Student: The target is an RNA polymerase sigma-70 region 2 domain-containing protein from Carnobacteriaceae: MADDKWIIKTIKNRNEQGLEELISKYGRLLKAIIQKHLYALPGHQDECLNDVFLAVWNNIDQYDPSKASFKNWVAVIAKYRSINTLKKYRNELNTVGWEEHLETQHVHNDKPLSEELWEIQLEELLAPLNGKDRIMFKDIFESKDSTEVIAEKHDLTTGALYSRFSRGKSKIRRHFEKKGESRNE

The starting minibinder is: MDPFAFIMYGEFTYGVLNALSEEERQELAQEAHYLLENYPDDPEIRRRSKEVLFILEAYRFRREFMEIKL

Predicted starting complex, target first:
């Protein structure tokens, strides 16, 4: 295998043999990085790999060996190109399945009876919780916000949000297990 | 549906997960566990995967008690 210095020098001289040796030495590593990050877009992985090689070719004069090994530098390029490919094809990721699925579940009525009954059932489910935890659970079940935003809204870290949810679940389970035992008897 | 894309770039609120089929929710859970096992040092993958698993847990819990019923 060619030395990294030779590959760098050869690419700086705009000799395509440097790219051939880059592919030979690092192609498997770069593919693995792309597959790790671009699993969901298998049809775009070859395009991404080509973008990585082009980025190395176009930016080789900016490579600084005092800041990173050449291996690490090309690996970072592969990671960023994978993330950029995910962003570029975001619509392909968002449109199929779940958005069409959401549309097929819409009904014409403003507030169907099933939604009204759900709200009543939800209030009964959350009744064992104190007021603060009840509001937090409603936000988790109904909000369009991320868990980070919900946690901040409730003055919690995301870890604390998860822990309080787990404890509230246990309270609810115990409450309804007692009711279930009573009812069956 | 593409479970990795949903995890990395989708919105995973209760309403969005409720609109999925049970098979699609299972695929999301499987992908999130796979990502946590195979990319433990990627903080964005870890954060997003944990969030999806949390919201799937919330979805399942709500369904369990609302369906059990009265």
């Amino acid at each position: 295998m060619a030395d990294d210095k030779w590959i760098i020098k050869t690419i700086k001289n705009r000799n395509e043999q440097g790219l051939e040796e880059l592919i030979s030495k690092y192609g498997r590593l770069l593919k693995a990085i792309i597959q790790k990050h671009l699993y969901a877009l298998p049809g775009h992985q070859d395009e991404c790999l080509n973008d990585v090689f082009l980025a190395v070719w176009n930016n080789i004069d900016q490579y600084d060996p005092s800041k990173a090994s050449f291996k690490n530098w090309v690996a970072v390029i592969a990671k960023y190109r994978s993330i950029n490919t995910l962003k570029k094809y975001r619509n392909e990721l968002n449109t199929v399945g779940w958005e069409e699925h959401l549309e097929t579940q819409h009904v014409h009525n403003d507030k169907p009876l099933s939604e009204e009954l759900w709200e009543i059932q939800l209030e009964e489910l959350l009744a064992p919780l104190n007021g603060k935890d009840r509001i937090m659970f409603k936000d988790i079940f109904e909000s369009k916000d991320s868990t980070e935003v919900i946690a901040e809204k409730h003055d919690l870290t995301t870890g604390a949000l998860y822990s309080r949810f787990s404890r509230g679940k246990s309270k609810i389970r115990r409450h309804f297990e007692k009711k279930g035992e009573s009812r069956n008897e | 549906m593409d479970p990795f894309a949903f995890i990395m770039y989708g919105e995973f609120t209760y309403g969005v997960l409720n609109a999925l089929s049970e098979e699609e929710r299972q695929e999301l859970a499987q992908e999130a566990h796979y990502l946590l096992e195979n990319y433990p040092d990627d903080p964005e993958i870890r954060r997003r995967s944990k969030e999806v698993l949390f919201i799937l847990e919330a979805y399942r819990f709500r369904r369990e008690f609302m369906e059990i019923k009265l």

Tutor: All structures and binding effects here are computed predictions, not laboratory measurements.

Student: The first candidate makes the binder changes Ile55Arg, Ala58Pro and Met66Glu in helix 4. Ile55 touches target Thr147, Ala58 target Phe141 and Phe165, and Met66 target Trp118 and Gln121. Should I expect binding to change?

Tutor: Yes, predicted binding is far worse, with no reliable placement on the target. Proline may disrupt the helix and the charges may spoil packing, but their effects can't be separated.

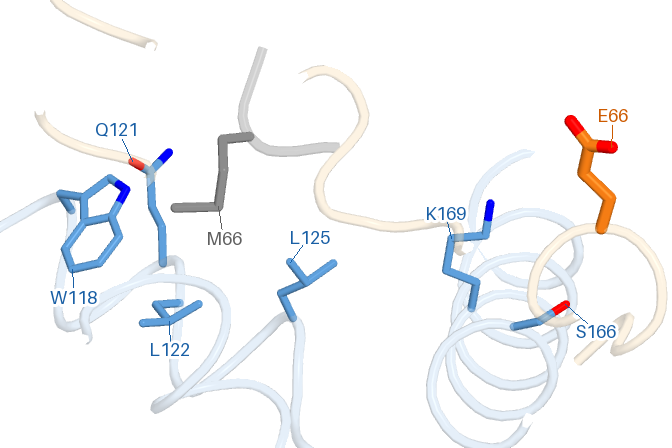
Met66Glu is overlaid on the earlier pose near target Trp118 and Gln121, with the old side chain gray, the new one orange and target residues blue. Throughout, dashed lines are the polar contacts of just the one model drawn; the discussion ignores those that don't recur across predictions.

Student: Glu57 forms a salt bridge with target Lys169. Does Glu57Ala improve binding?

Tutor: No, it is predicted to bind worse, and its placement becomes uncertain. Alanine cannot pair with lysine, so the lost bridge probably matters.

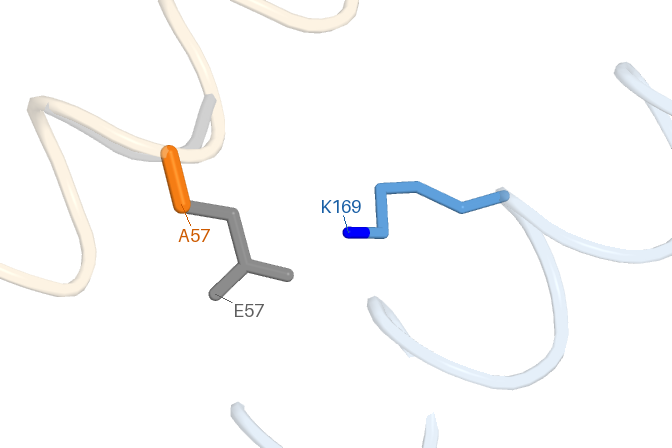
Glu57Ala is overlaid on the earlier pose beside target Lys169.

Student: Do Phe6Ile, Leu20Phe and Glu57Leu reduce the hold? Of the old residues, only Glu57 has a steady partner, target Lys169.

Tutor: Yes, the modelled hold is reduced, and no clear pose emerges. Losing the bridge again is a plausible cause, though the other changes may contribute.

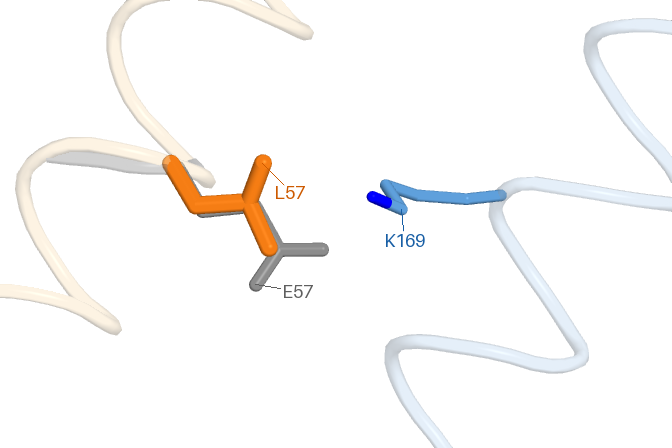
Glu57Leu is shown on the earlier pose beside target Lys169.

Student: Ile55 rests against target Thr147. How does Ile55Met affect binding?

Tutor: It boosts predicted binding, and this becomes the working design. Met55 still meets target Thr147, while the binder shifts and its Thr13 leaves target Lys144. Flexible, unbranched methionine may fit more easily, but the contacts don't explain the gain.

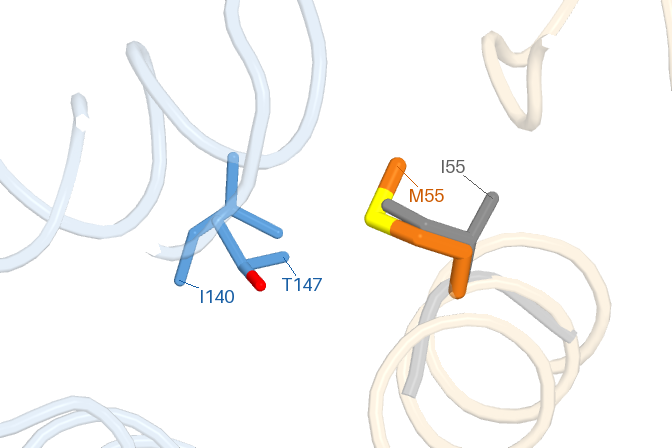
Ile55Met is shown in the new pose near target Ile140 and Thr147.

Student: Ala58 now lies against target Phe165. Should Ala58Glu leave binding intact?

Tutor: No, expect it to be far worse. The binder has no dependable pose, probably because a larger, charged side chain suits this nonpolar spot poorly.

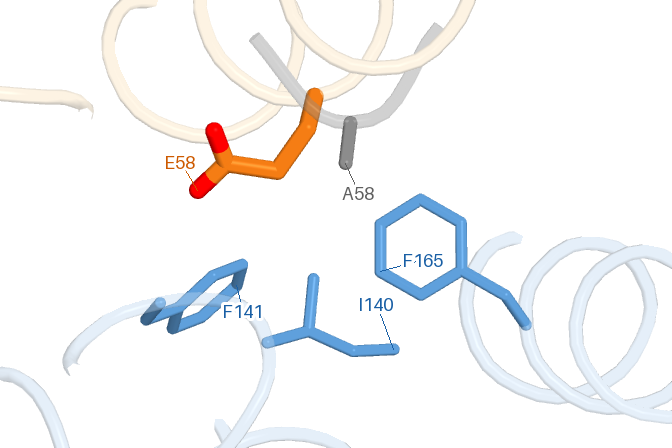
Ala58Glu appears with target Ile140, Phe141 and Phe165.

Student: Arg62 touches target Trp118 and Phe141, hydrogen bonding to the latter's backbone. Does Arg62Met bind better?

Tutor: No, predicted binding stays about the same, so Arg62 remains. In a shifted pose, methionine keeps both aromatic neighbours and adds target Leu122 and Leu125. The extra nonpolar contact may offset the lost hydrogen bond.

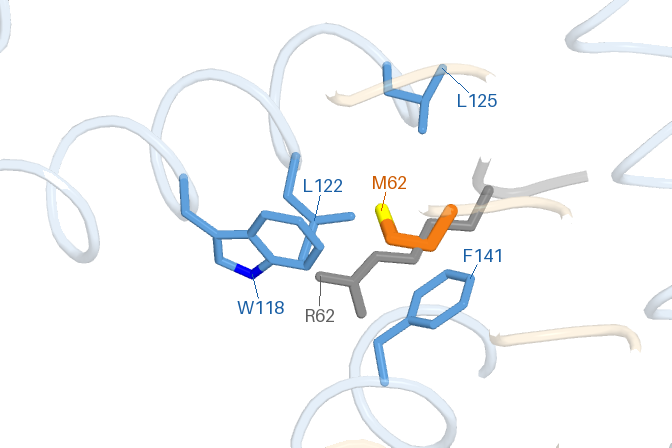
Arg62Met appears among target Trp118, Leu122, Leu125 and Phe141.

Student: Do Glu51Ser, Phe54Tyr and Glu67Asp loosen the hold? Glu51 hydrogen bonds to target Thr147, Phe54 sits among target Ile140, Thr147, Tyr162 and Phe165, and Glu67 grazes target Ala68.

Tutor: Yes, the predicted hold is much weaker, without a trustworthy pose. Serine may be too short for those hydrogen bonds, and tyrosine's hydroxyl may be costly to bury.

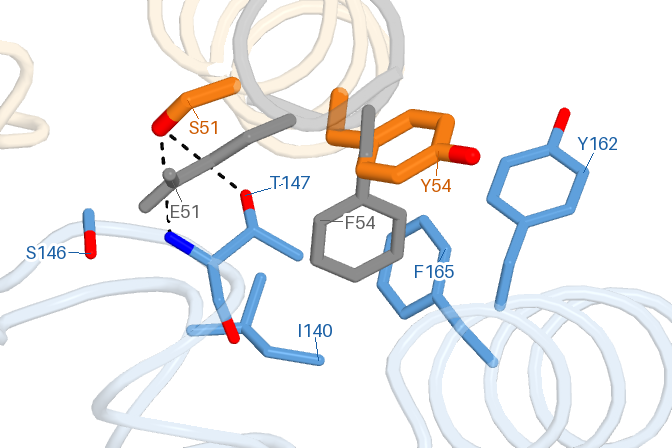
Phe54Tyr and Glu51Ser appear near target Ile140, Thr147, Tyr162 and Phe165.

Student: What do Asn18Ala, Glu67Asp and Ile68Gly do? Asn18 in helix 2 and Ile68 just past helix 4 lack steady contacts, while Glu67 brushes target Ala68.

Tutor: They boost computed binding, and all three enter the working design. Asp67 hydrogen bonds to the backbone of target Ser69, while Ala18 and Gly68 skim target Ser66 and Asn72, respectively. The binder shifts, losing some contacts but bringing Thr13, Tyr14 and Met55 against target Lys144, Phe141 and Ile140, in that order. A shorter acid beside a flexible glycine may help the helix end settle, though no single change can take the credit.

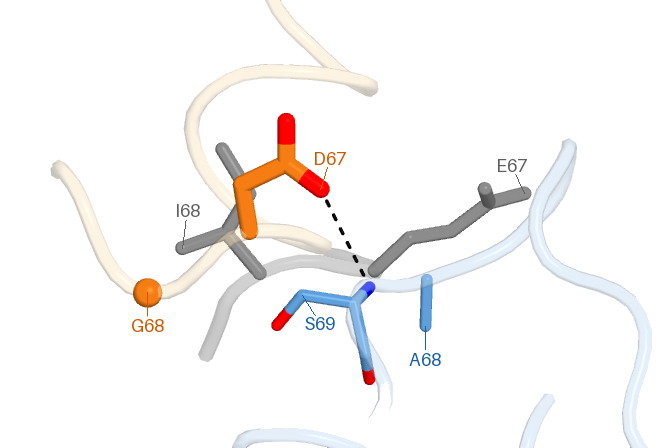
Glu67Asp and Ile68Gly are shown in the new pose near target Ala68 and Ser69.

Student: Should Phe54Trp, Glu57Asp and Leu70Val alter binding? Phe54 occupies its largely nonpolar pocket, Glu57 meets target Phe165 and Lys169, and Leu70 touches target Arg173 and Phe176.

Tutor: Yes, the prediction is far worse. Trp54 adds target Leu161 and Asp57 keeps the salt bridge, but Val70 loses target Phe176, and binder Arg47 loses its bridge to target Glu148. Tryptophan may be too bulky despite touching more, though the cause isn't isolated.

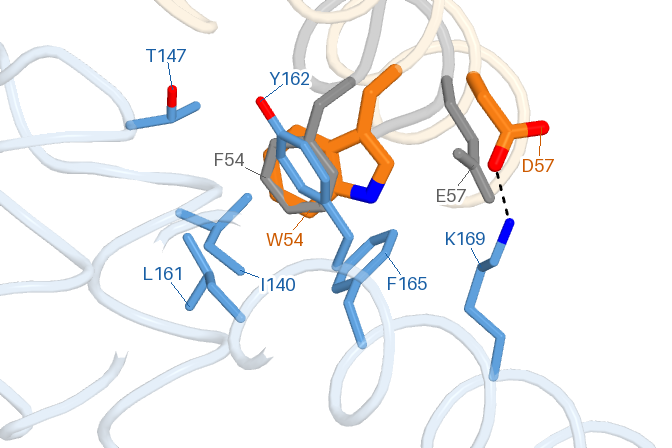
Phe54Trp and Glu57Asp appear with target Leu161, Tyr162, Phe165 and Lys169.

Student: Do Ala58Val, Arg60Gln and Met66Glu improve binding? Ala58 touches target Phe165, and Arg60 has no steady partner. Met66 meets target Lys67, Ala68 and Gln121, with backbone hydrogen bonds to target Ser69 and Asn72.

Tutor: No, predicted binding is about the same, so none is kept. The pose shifts, and Val58 adds target Ile140 and Phe141, Gln60 stays free, and Glu66 touches only target Trp118. Gains around the small, nonpolar valine may balance losses elsewhere.

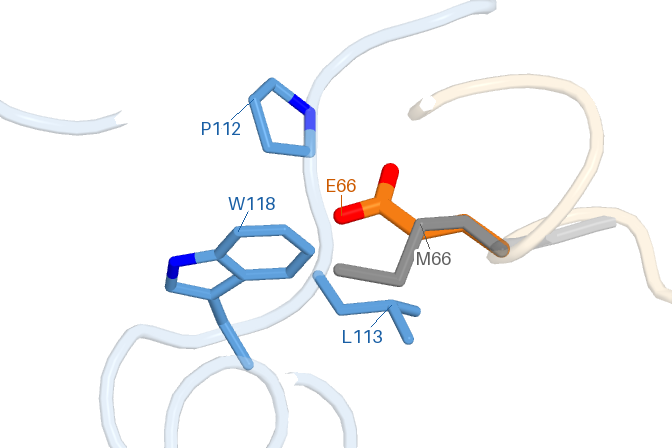
Met66Glu is shown in the new pose near target Pro112, Leu113 and Trp118.

Student: Phe61 nestles against target Leu125, Lys169, Ile172 and Arg173. Does Phe61Lys weaken the hold?

Tutor: Yes, the modelled hold drops sharply, leaving no convincing pose. The likely reason is that lysine removes the ring's packing and puts a positive charge beside two others.

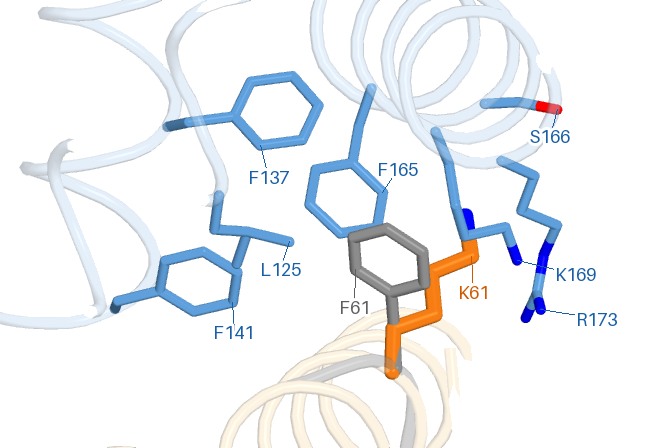
Phe61Lys is overlaid on the earlier pose near target Leu125, Lys169 and Arg173.

Student: How do Glu57Lys, Ala58Gly and Phe65Leu affect binding? Glu57 pairs with target Lys169 and, like Ala58, touches target Phe165. Phe65 covers target Gln121, Glu124, Leu125 and Phe176.

Tutor: They severely erode predicted binding. Lys57 only grazes target Lys169, Gly58 hardly reaches target Phe165, and Leu65 keeps just target Leu125 and Phe176. Charge reversal, a less stable helix and thinner packing could all contribute.

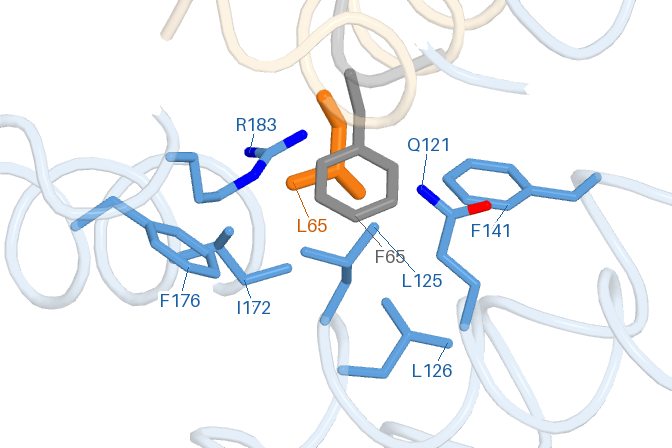
Phe65Leu appears with target Gln121, Leu125 and Phe176.

Student: Should Tyr14Pro, Phe61Ile and Met66Phe leave binding intact? Tyr14 touches target Phe141, Phe61 the patch around target Ile172, and Met66 target Gln121 and the loop around target Ala68.

Tutor: No, expect much worse binding. Pro14 keeps its contact and Phe66 keeps most, but Ile61 trades target Leu125 and Arg173 for Phe141. Binder Arg60 also approaches target Lys169 and Arg173. Repulsion, the missing ring at 61 or proline straining helix 2 may be responsible.

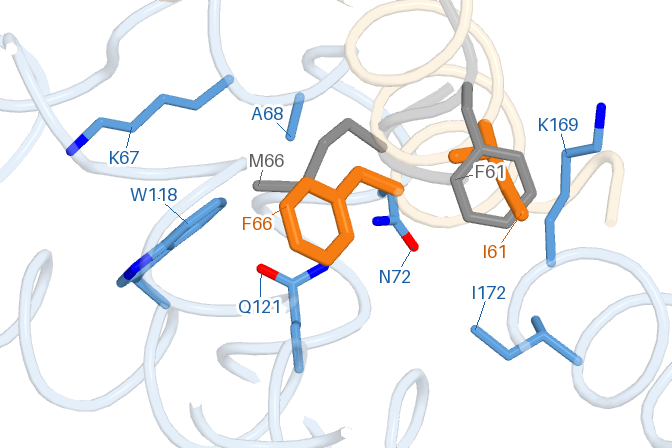
Met66Phe and Phe61Ile appear with target Ala68, Trp118, Lys169 and Ile172.

Student: Do Arg47Ser, Phe65Tyr and Asp67Gly strengthen binding? Arg47 bridges to target Glu148, Phe65 covers the patch around target Leu125, and Asp67 bonds to target Ser69.

Tutor: No, computed binding is far worse. Ser47 and Gly67 have no steady partners, and in a shifted pose Tyr65 meets target Leu125, Arg173 and Phe176. Losing polar anchors at both ends of the interface may explain it, although tyrosine could contribute.

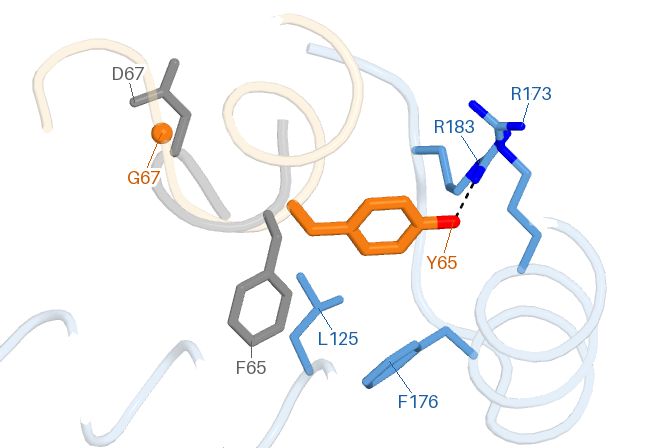
Phe65Tyr and Asp67Gly are shown in the new pose with target Leu125, Arg173 and Phe176.

Student: Phe12 sits in a binder loop without steady target contact. Does Phe12Leu reduce the hold?

Tutor: No, the predicted hold becomes firmer, and Leu12 joins the working design. It has no steady contact either, and Glu57 stops touching target Phe165, so the contacts don't account for the improvement.

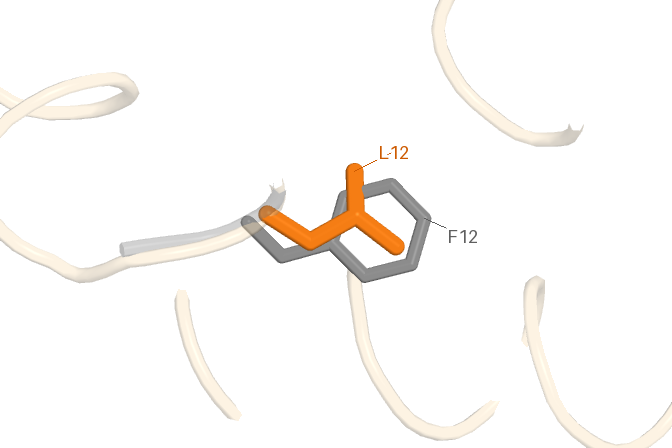
Phe12Leu is shown with no target residue close enough to draw.

Student: What does Phe54Glu do, given that Phe54 touches target Ile140, Thr147, Tyr162 and Phe165?

Tutor: It greatly erodes predicted binding. The binder shifts, and Glu54 retains only target Tyr162. A carboxylate probably cannot replace a ring in such nonpolar surroundings.

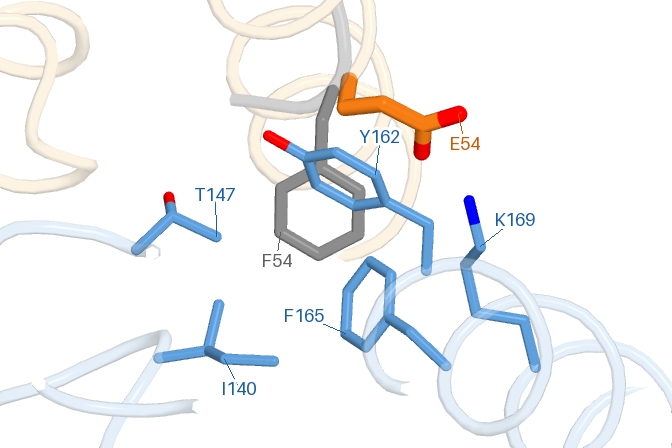
Phe54Glu appears among target Ile140, Thr147, Tyr162 and Phe165.

Student: Should Glu51Ser, Phe61Tyr and Phe65Lys change binding? Glu51 bonds to target Thr147, and both rings lean on target Leu125 and its neighbours.

Tutor: Yes, it is predicted to be far worse, with no settled placement. Lost hydrogen bonds, a buried hydroxyl and a charge on a nonpolar patch are all possible causes.

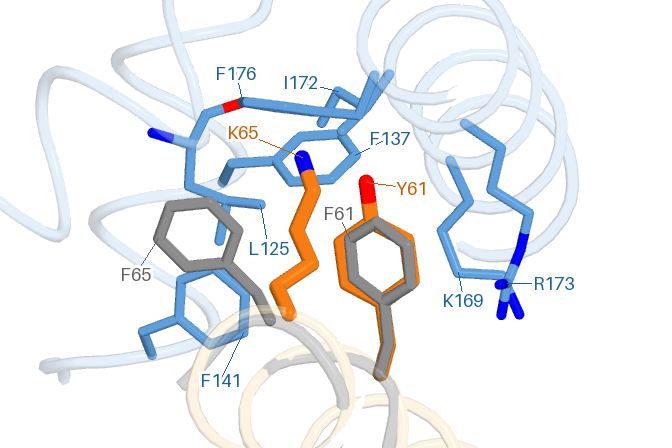
Phe61Tyr and Phe65Lys are overlaid on the earlier pose near target Leu125, Ile172, Arg173 and Phe176.

Student: Which design is best overall?

Tutor: The one carrying Phe12Leu, Asn18Ala, Ile55Met, Glu67Asp and Ile68Gly. It has a confidently modelled interface and is predicted to bind far better than the start: MDPFAFIMYGELTYGVLAALSEEERQELAQEAHYLLENYPDDPEIRRRSKEVLFMLEAYRFRREFMDGKL

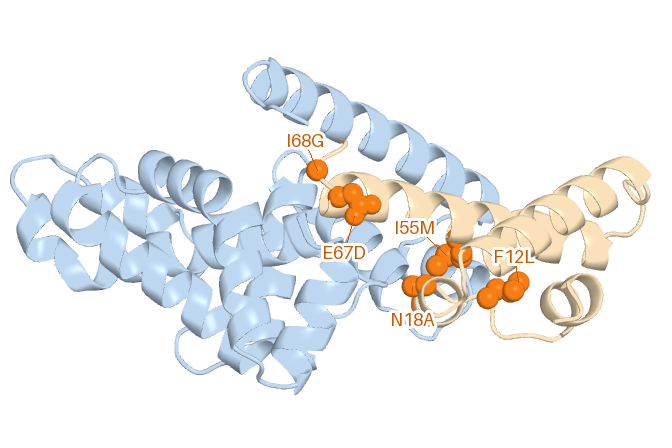
The final complex shows the target in pale blue and the binder in pale orange, with side chains that differ from the start as orange spheres.

Student: What does this target want from a binder?

Tutor: The predictions favor a nonpolar face on helix 4: Phe54 against target Ile140, Tyr162 and Phe165, with Phe61 and Phe65 around target Leu125. They favor methionine over isoleucine at binder position 55 and a small nonpolar residue at 58, while 62 accepts arginine or methionine.

Around that face, they favor Glu57 paired with target Lys169. The best design also pairs Arg47 with target Glu148, Glu51 with target Thr147, Glu64 with target Arg173 and Asp67 with target Ser69, though none of those four is changed alone. Away from the interface, leucine is preferred at 12 for unclear reasons.

The predictions argue most clearly against Phe54Glu, Ala58Glu and Phe61Lys, which put charges into the nonpolar face, and against removing the acid at 57. Combined changes also suggest avoiding proline or glycine at 58 and replacements for the three phenylalanines, even aromatic ones.